Biochemist: The target is ribosome-binding factor A from Verrucomicrobiota.

Target sequence: MQSLRHQRVRELIKRESGDLLRSHLPLESFGLVSVHEVFVSGDLKHAKVLLGHVGKVEQRSKAEGYLQQHRGTLQQEMSHRVQLKYSPLVRFTFDDSIAMGNNVLDIIEEIEQSGDLET

Starting minibinder: SEAIEELLEIAKKNNLSEDEQSFLQNLLRENSYIITDPVLRKIVRVARKMDNPFEILQAINILFQRFKERKSQ

Predicted starting complex, target first:
């Protein structure tokens, strides 16, 4: 069981990172960037924000480049939004969407191969 | 159509965020020229099998990409 404080910090970071990325990564330029999971270290000094992407390949690359290029700015804004005794060092990492996409692809193939056409 | 309404109901039941709903609307708008009732019914059937909003949108995005590829070939 995780401590209640640890869970509350994780949910705060999830909410604030979602809001922050929404303001920095407009849908029309970057596609959909969403926060999947947040992992917070036991001492609350480090957080890993796991991101998903839906859109075009170039939009995902553009989002990855933006996050890398603006690492310092994003950290500064997160520190302002997450006013804990010590602001956690936050990293944004895209999830391996190939692995998740494979599950989605498998379900799509099952439905298409079943031949259950819509009438 | 009824299939559109059913897709929107799936989106509502799965608590798509405002951004996720806007993304879905953009997908439908961008692909409106290939949308037929059979296409929408397949989208609905697939969307019902997904466990979360991200997978729903990912699946719909993939399906539209496939429909466009089949039409251009």
């Amino acid at each position: 069981m995780q401590s209640l404080r640890h869970q509350r910090v994780r949910e705060l970071i999830k909410r604030e990172s979602g809001d922050l990325l929404r303001s920095h990564l407009p849908l029309e330029s970057f596609g959909l960037v969403s926060v999947h999971e947040v992992f917070v270290s036991g001492d609350l000094k480090h957080a890993k924000v796991l991101l998903g992407h839906v859109g075009k390949v170039e939009q995902r690359s553009k989002a990855e480049g933006y996050l890398q290029q603006h690492r310092g700015t994003l950290q500064q804004e997160m520190s302002h939004r997450v006013q804990l005794k010590y602001s956690p060092l936050v990293r944004f990492t895209f999830d391996d969407s190939i692995a998740m996409g494979n599950n989605v692809l498998d379900i799509i193939e099952e439905i298409e191969q079943s031949g259950d056409l819509e009438t | 159509s009824e299939a559109i309404e059913e897709l929107l109901e799936i989106a509502k039941k799965n608590n798509l965020s405002e951004d996720e709903q806007s993304f879905l609307q953009n997908l439908l708008r961008e692909n409106s020229y290939i949308i037929t009732d059979p296409v929408l019914r397949k989208i609905v059937r697939v969307a019902r099998k997904m466990d979360n909003p991200f997978e729903i949108l990912q699946a719909i995005n993939i399906l539209f990409q496939r429909f466009k590829e089949r039409k251009s070939q």

Structural biologist: Every structure and binding effect here is inferred by computation, and none is measured.

Biochemist: The first step is E20L+R66M. How does it compare with the start?

Structural biologist: It is predicted to be strongly deleterious. In the starting binder, Glu20 rests against the target's Leu32, while Arg66 forms salt bridges with its Glu109 and Glu112. Methionine cannot pair with those acids, which may matter, but the variant has no reliable pose to inspect.

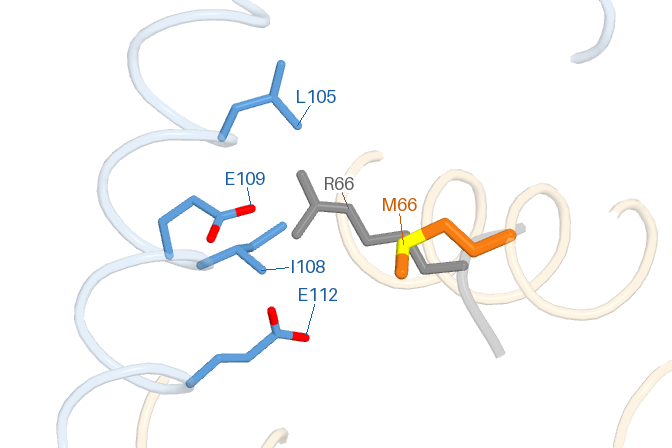
R66M overlaid on the starting pose near Glu109 and Glu112, with the old side chain gray, the new one orange and target residues blue. Only one of the repeated predictions is pictured each time, with dashes for its possible hydrogen bonds; the text goes by what most predictions agree on, which may be fewer bonds.

Biochemist: What about K49R+Q58M?

Structural biologist: The pair is predicted to be beneficial and becomes the incumbent, the design that later changes build on. Arg49, in the binder's third helix, keeps lysine's contact with the target's Ile107 and adds a salt bridge to Glu110. In the fourth helix, Met58 packs against the target's Val104, which glutamine only grazed. Either could account for the gain.

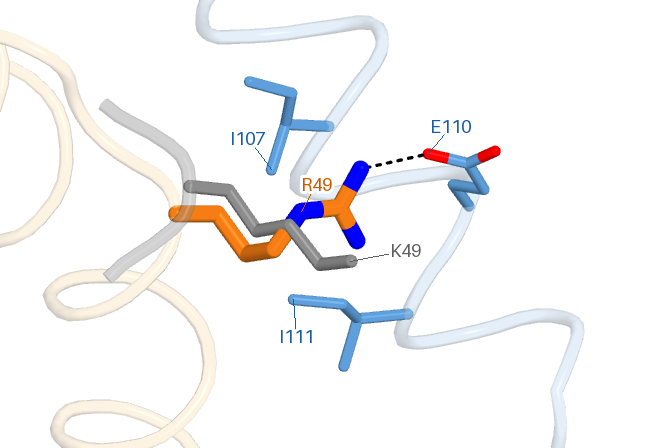
K49R beside the target's Ile107, Glu110 and Ile111.

Biochemist: And D19H+F23L, in the second helix?

Structural biologist: That is predicted to be highly deleterious. His19 still touches the target's Arg22 but lacks aspartate's salt bridge. Leu23 keeps the target's Leu27 and Leu32 while losing Val54, which phenylalanine reached. The binder's Glu20 also slips off Leu32.

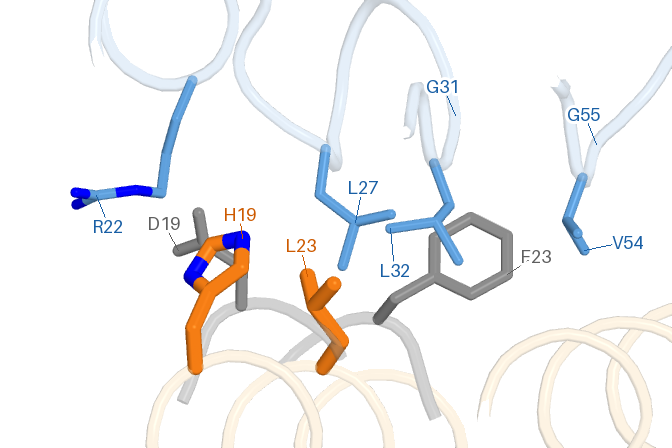
D19H+F23L among the target's Arg22, Leu27, Leu32 and Val54.

Biochemist: How does N26Y+E55Q fare?

Structural biologist: It is predicted to be beneficial, so both changes enter the incumbent. Tyr26 lies against the target's Glu28, replacing asparagine's hydrogen bond, and Gln55 touches the target's Val104 as glutamate did. The binder's Glu20 loses its hold on Leu32. Removing a charge beside a nonpolar valine could help, though the contacts don't settle the cause.

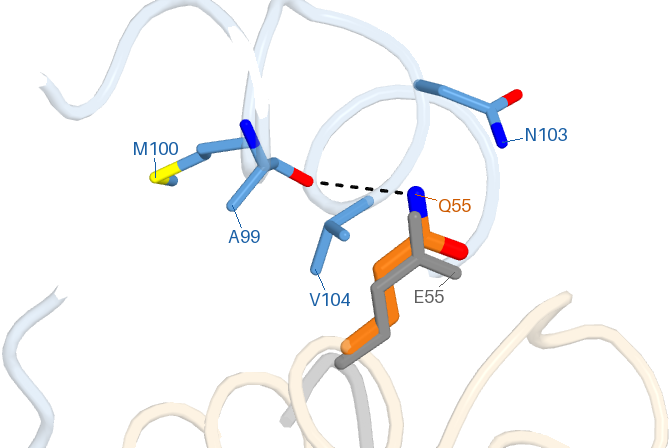
E55Q near the target's Met100, Asn103 and Val104.

Biochemist: Suppose we take F23M+Y26N.

Structural biologist: The effect is predicted to be neutral, and the incumbent stays. Met23 misses the target's Gly31 but retains Leu27, Leu32 and Val54, so a flexible nonpolar chain can apparently stand in for the ring. Asn26 gives up the target's Glu28, while the binder's Leu57 picks up Val54.

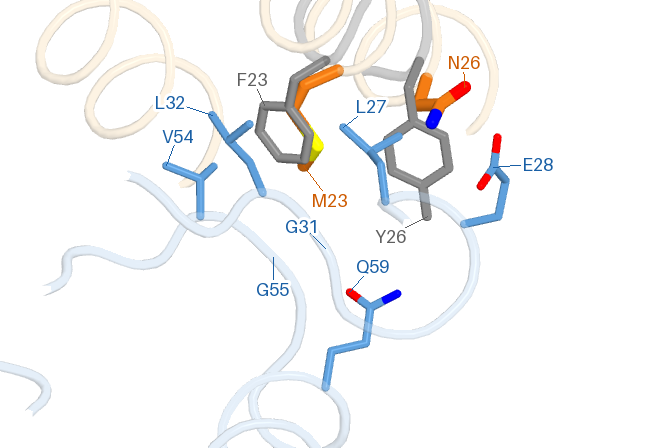
F23M+Y26N with the target's Leu27, Glu28, Leu32 and Val54.

Biochemist: What happens with F54A+A59S, in the fourth helix?

Structural biologist: They are predicted to be deleterious. The binder's Phe54 covers His36, Gly52, His53 and Val54 on the target's strands, and alanine is too short to replace it. Ser59, like the alanine before it, only brushes the target's Val104 and Ile108. The missing ring is the likelier cause.

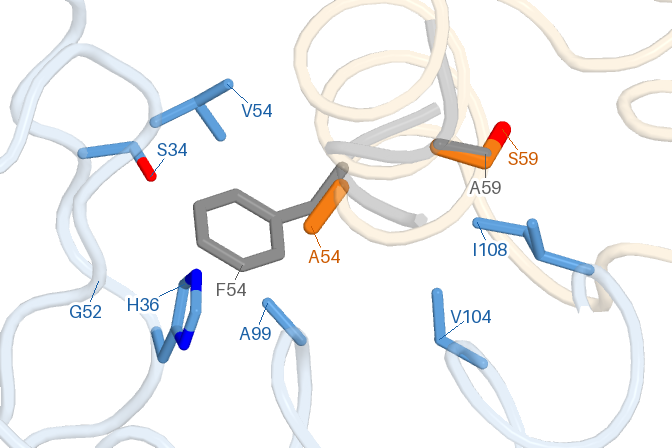
F54A+A59S near the target's His36, Gly52, Val54, Val104 and Ile108.

Biochemist: And F23L+R66M together?

Structural biologist: This combination is predicted to be severely deleterious. Leu23 now sits against the target's Arg22 and Leu32, away from Leu27, Gly31 and Val54. Met66 finds the target's Ile108 but forfeits both salt bridges. The binder's Asp19 also loses Arg22, and its Tyr26 loses Glu28, so the damage is widespread.

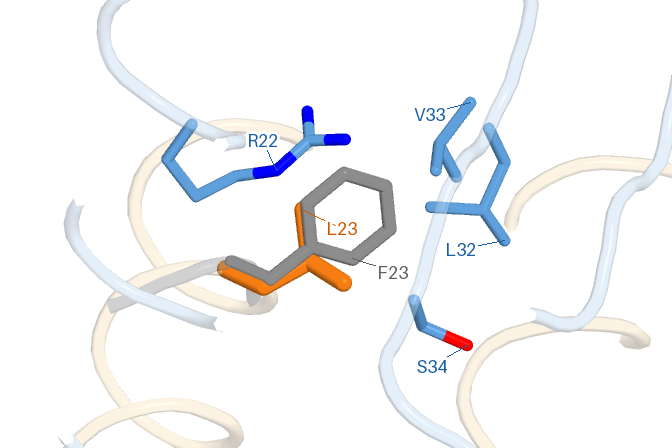
F23L near the target's Arg22 and Leu32, with the old binder overlaid on the new pose.

Biochemist: What does F23E+Y26M do?

Structural biologist: It is predicted to be strongly deleterious. Glu23 still reaches the target's Leu27, Leu32 and Val54, and Met26 touches its Leu27 and Glu28. Much of the contact survives, but a carboxylate among nonpolar side chains probably pays heavily for shedding water.

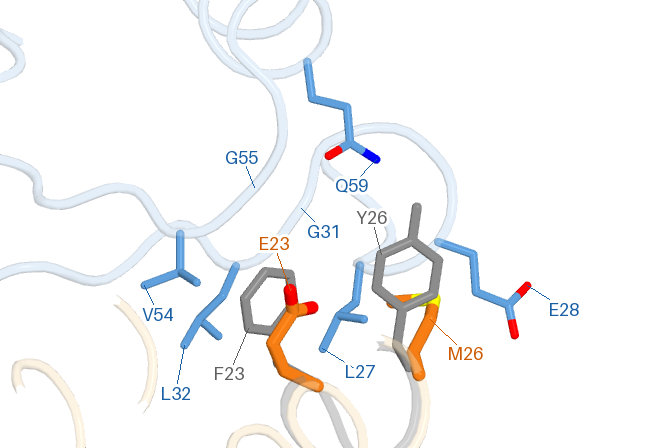
F23E+Y26M beside the target's Leu27, Glu28, Leu32 and Val54.

Biochemist: Take N14R+K42M+M50V next.

Structural biologist: Together they are predicted to be neutral and aren't carried forward. Position 14, in the first helix, has no lasting target contact either way. Met42 settles on the target's Ile111 and Glu112, whereas lysine here only skims its tail. Val50, in a binder loop, loses the target's Val104 and most of its contact with Ile107. Gain and loss may cancel.

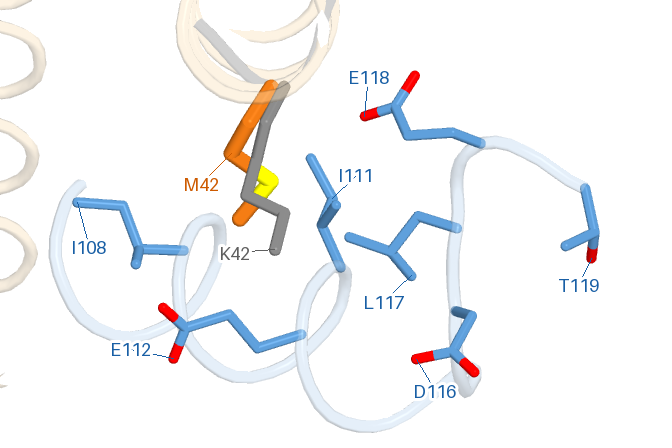
K42M near the target's Ile111, Glu112 and Asp116.

Biochemist: How about S22A+M58P?

Structural biologist: That step is predicted to be deleterious. Binder position 22 hardly touches the target's Leu27 with either residue. Pro58 meets the target's Val54 and Ala99, closer contact than methionine makes in this comparison, but the binder's Phe54 loses Gly52, His53 and Val54. Proline may distort the fourth helix and displace that ring.

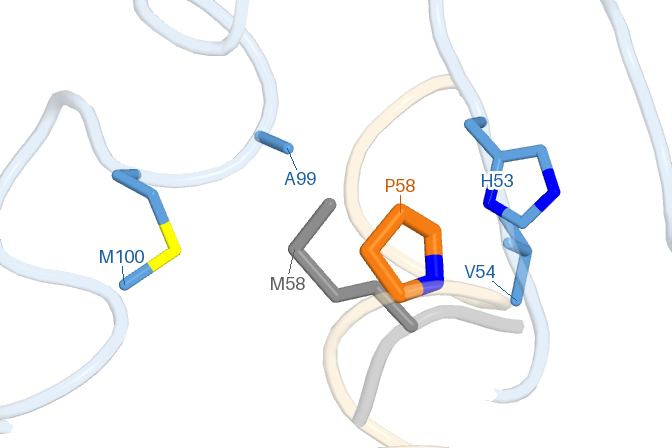
M58P among the target's His53, Val54, Ala99 and Met100.

Biochemist: What is the prediction for F23L+R49H?

Structural biologist: It is predicted to be deleterious by a wide margin. Leu23 keeps the target's Leu27, Leu32 and Val54 but not Gly31. His49 touches the target's Ile107 and Ile111, yet this shorter, mostly uncharged residue drops the salt bridge to Glu110. Either loss could contribute.

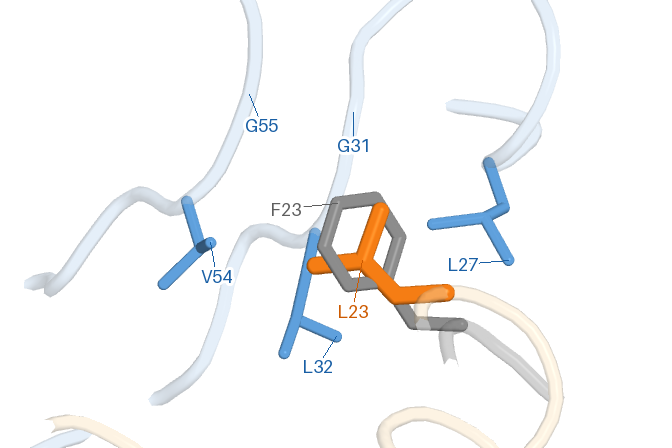
F23L with the target's Leu27, Gly31, Leu32 and Val54.

Biochemist: And E20A+M50F+A59M?

Structural biologist: The trio is predicted to be highly deleterious. Ala20 remains marginal at the target's Leu32, and Phe50 keeps methionine's partners, Val104 and Ile107. Met59 presses on the target's Val104, Ile107 and Ile108, where alanine scarcely touched. Meanwhile, the salt bridges from the binder's Arg66 to Glu109 and Arg70 to Glu112 disappear. Added bulk may wedge the helices apart.

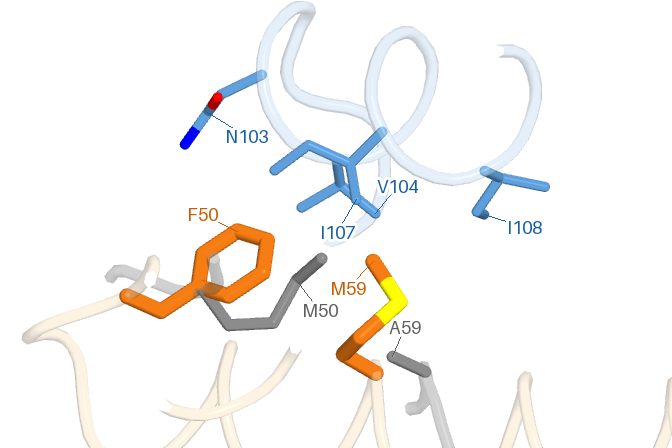
M50F+A59M against the target's Val104, Ile107 and Ile108.

Biochemist: What comes of Q55Y+L57W+I62F?

Structural biologist: They are predicted to be severely deleterious. In the incumbent, Gln55 contacts the target's Val104, Leu57 grazes its Leu32 and Val54, and Ile62 fits against its Leu105 and Ile108. Three new rings on one helix might overcrowd this surface, but no dependable pose emerges to show it.

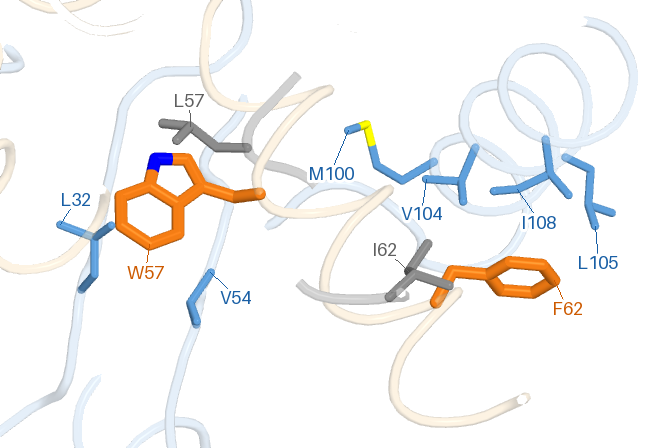
L57W+I62F near the target's Leu32, Val54, Leu105 and Ile108.

Biochemist: Consider F23Y+N52S+M58Q.

Structural biologist: This one is predicted to be deleterious. Tyr23 keeps all of phenylalanine's contacts and adds a hydrogen bond to the backbone of the target's Val54. Loop position 52 stays clear of the target, and Gln58, like methionine here, touches it only lightly. The contacts don't explain the decline, but the extra hydrogen bond doesn't prevent it.

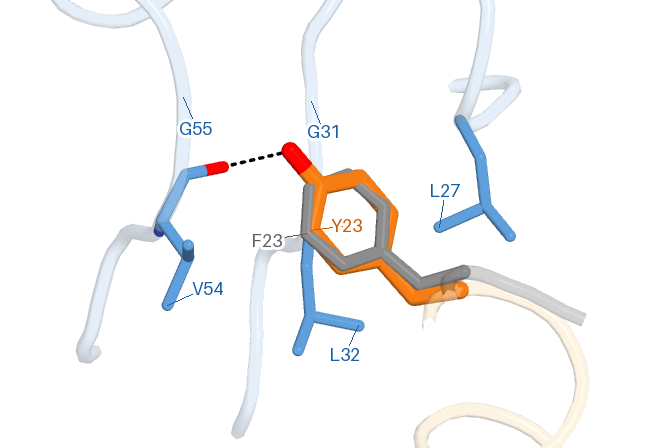
F23Y beside the target's Leu27, Gly31, Leu32 and Val54.

Biochemist: What about R45K+V46A, in the third helix?

Structural biologist: The pair is predicted to be strongly deleterious. Arg45 forms a salt bridge with the target's Asp116, whereas lysine finds no stable partner. Val46 sits on the target's Ile108 and Ile111, while alanine touches Ile107 instead. The binder shifts, its Arg49 leaving Ile107 and its Met50 leaving Val104. The original pair seems to help hold this helix in place.

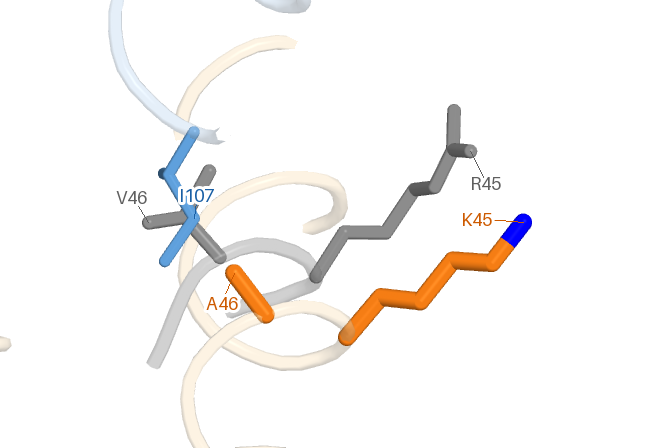
R45K+V46A near the target's Ile107, with the old binder overlaid on the new pose.

Biochemist: How does N31Y+I60T+K71A compare?

Structural biologist: It is predicted to be beneficial and becomes the incumbent. Tyr31 just brushes the target's Lys56, where asparagine made no lasting contact, and positions 60 and 71 stay off the target. However, the binder's Glu30 gains a salt bridge to Lys56, and its Asn61 meets the target's Gly55. The benefit may be indirect, through better seating against that target loop.

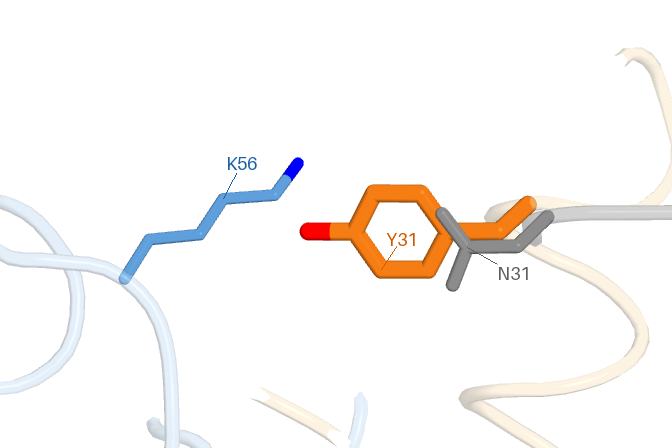
N31Y beside the target's Lys56.

Biochemist: And V46I+A59F+I62L?

Structural biologist: Those changes are predicted to be highly deleterious. Phe59 spreads over the target's Val104, Ile107 and Ile108, but Ile46 trades Ile108 and Ile111 for Ile107, and Leu62 loses Leu105. Farther away, the binder's Arg29 loses its salt bridge to the target's Glu28, and its Glu30 no longer packs against Lys56. As with methionine, bulk at 59 may disturb the wider fit.

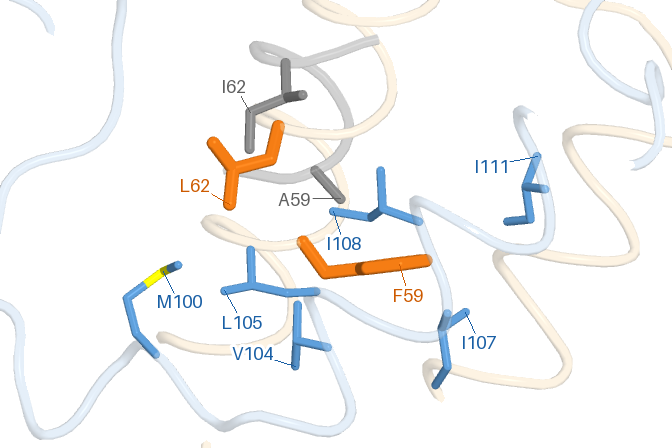
A59F+I62L along the target's Val104, Leu105, Ile107 and Ile108.

Biochemist: What does F23L+R49W+N52D give?

Structural biologist: The result is predicted to be strongly deleterious. Leu23 again misses the target's Gly31. Trp49 covers the target's Ile107 and Ile111 but cannot form a salt bridge with Glu110, and Asp52 stays out of contact. The binder's Tyr26 also loses a hydrogen bond to the target's Gln59. Every Leu23 variant so far fares badly, though leucine never appears as the only change.

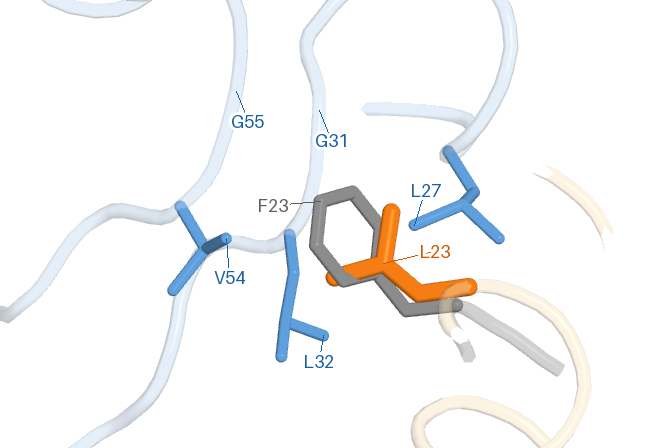
F23L among the target's Leu27, Gly31, Leu32 and Val54.

Biochemist: How about E20R+K42R+Q55F?

Structural biologist: It is predicted to be severely deleterious. In the incumbent, Glu20 skims the target's Leu32, Lys42 forms a salt bridge with its Glu112, and Gln55 touches its Val104. The variant cannot be placed with confidence, so the cause is uncertain. The other variant with a ring at 55 also lacked a reliable pose.

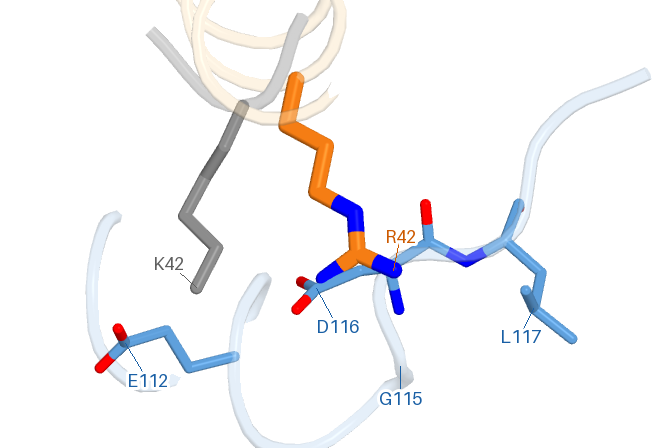
K42R overlaid on the incumbent's pose near the target's Glu112 and Asp116.

Biochemist: Which design comes out best overall?

Structural biologist: The one carrying N26Y+N31Y+K49R+E55Q+Q58M+I60T+K71A. It is predicted to bind far better than the start, with a confidently modelled interface.

Final sequence: SEAIEELLEIAKKNNLSEDEQSFLQYLLREYSYIITDPVLRKIVRVARRMDNPFQILMATNILFQRFKERASQ

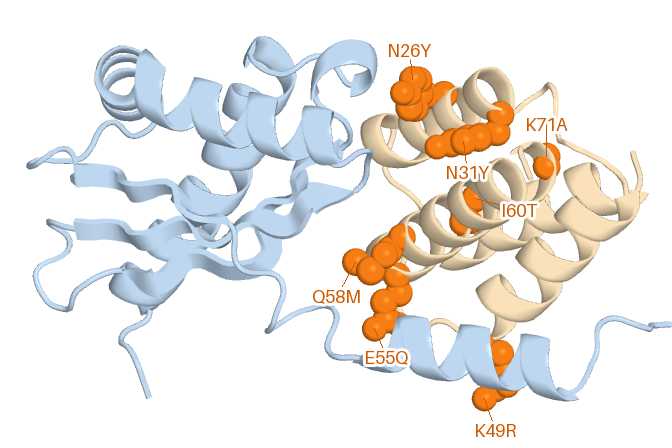
The final complex, with the target pale blue, the binder pale orange and side chains that differ from the start as orange spheres.

Biochemist: So what does this target want from a binder?

Structural biologist: The predictions favor two nonpolar contact regions edged with complementary charges. On the target's strands, the binder's Phe23 covers Leu32 and Val54, with methionine apparently tolerated, while its Phe54 spans His36 and Gly52 through Val54. Along the target's helix from Val104 to Ile111, they favor moderately sized nonpolar residues: Val46, Met50, Met58, Ile62 and Leu63, with uncharged Gln55 and small Ala59.

Around these, the binder's Lys42, Arg45, Arg49, Arg66 and Arg70 meet the target's acidic Glu109, Glu110, Glu112 and Asp116. On the second helix, Asp19 pairs with the target's Arg22, Arg29 with its Glu28, and Glu30 with its Lys56, while Tyr26 hydrogen-bonds to its Gln59.

The predictions disfavor leucine or glutamate at binder position 23, alanine at 54, rings at 55, proline at 58, bulk at 59, and replacing the arginines at 45, 49 and 66. Since changes always came in groups, each preference is an inference, but extra local contact repeatedly fails to pay when packing or salt bridges elsewhere are lost.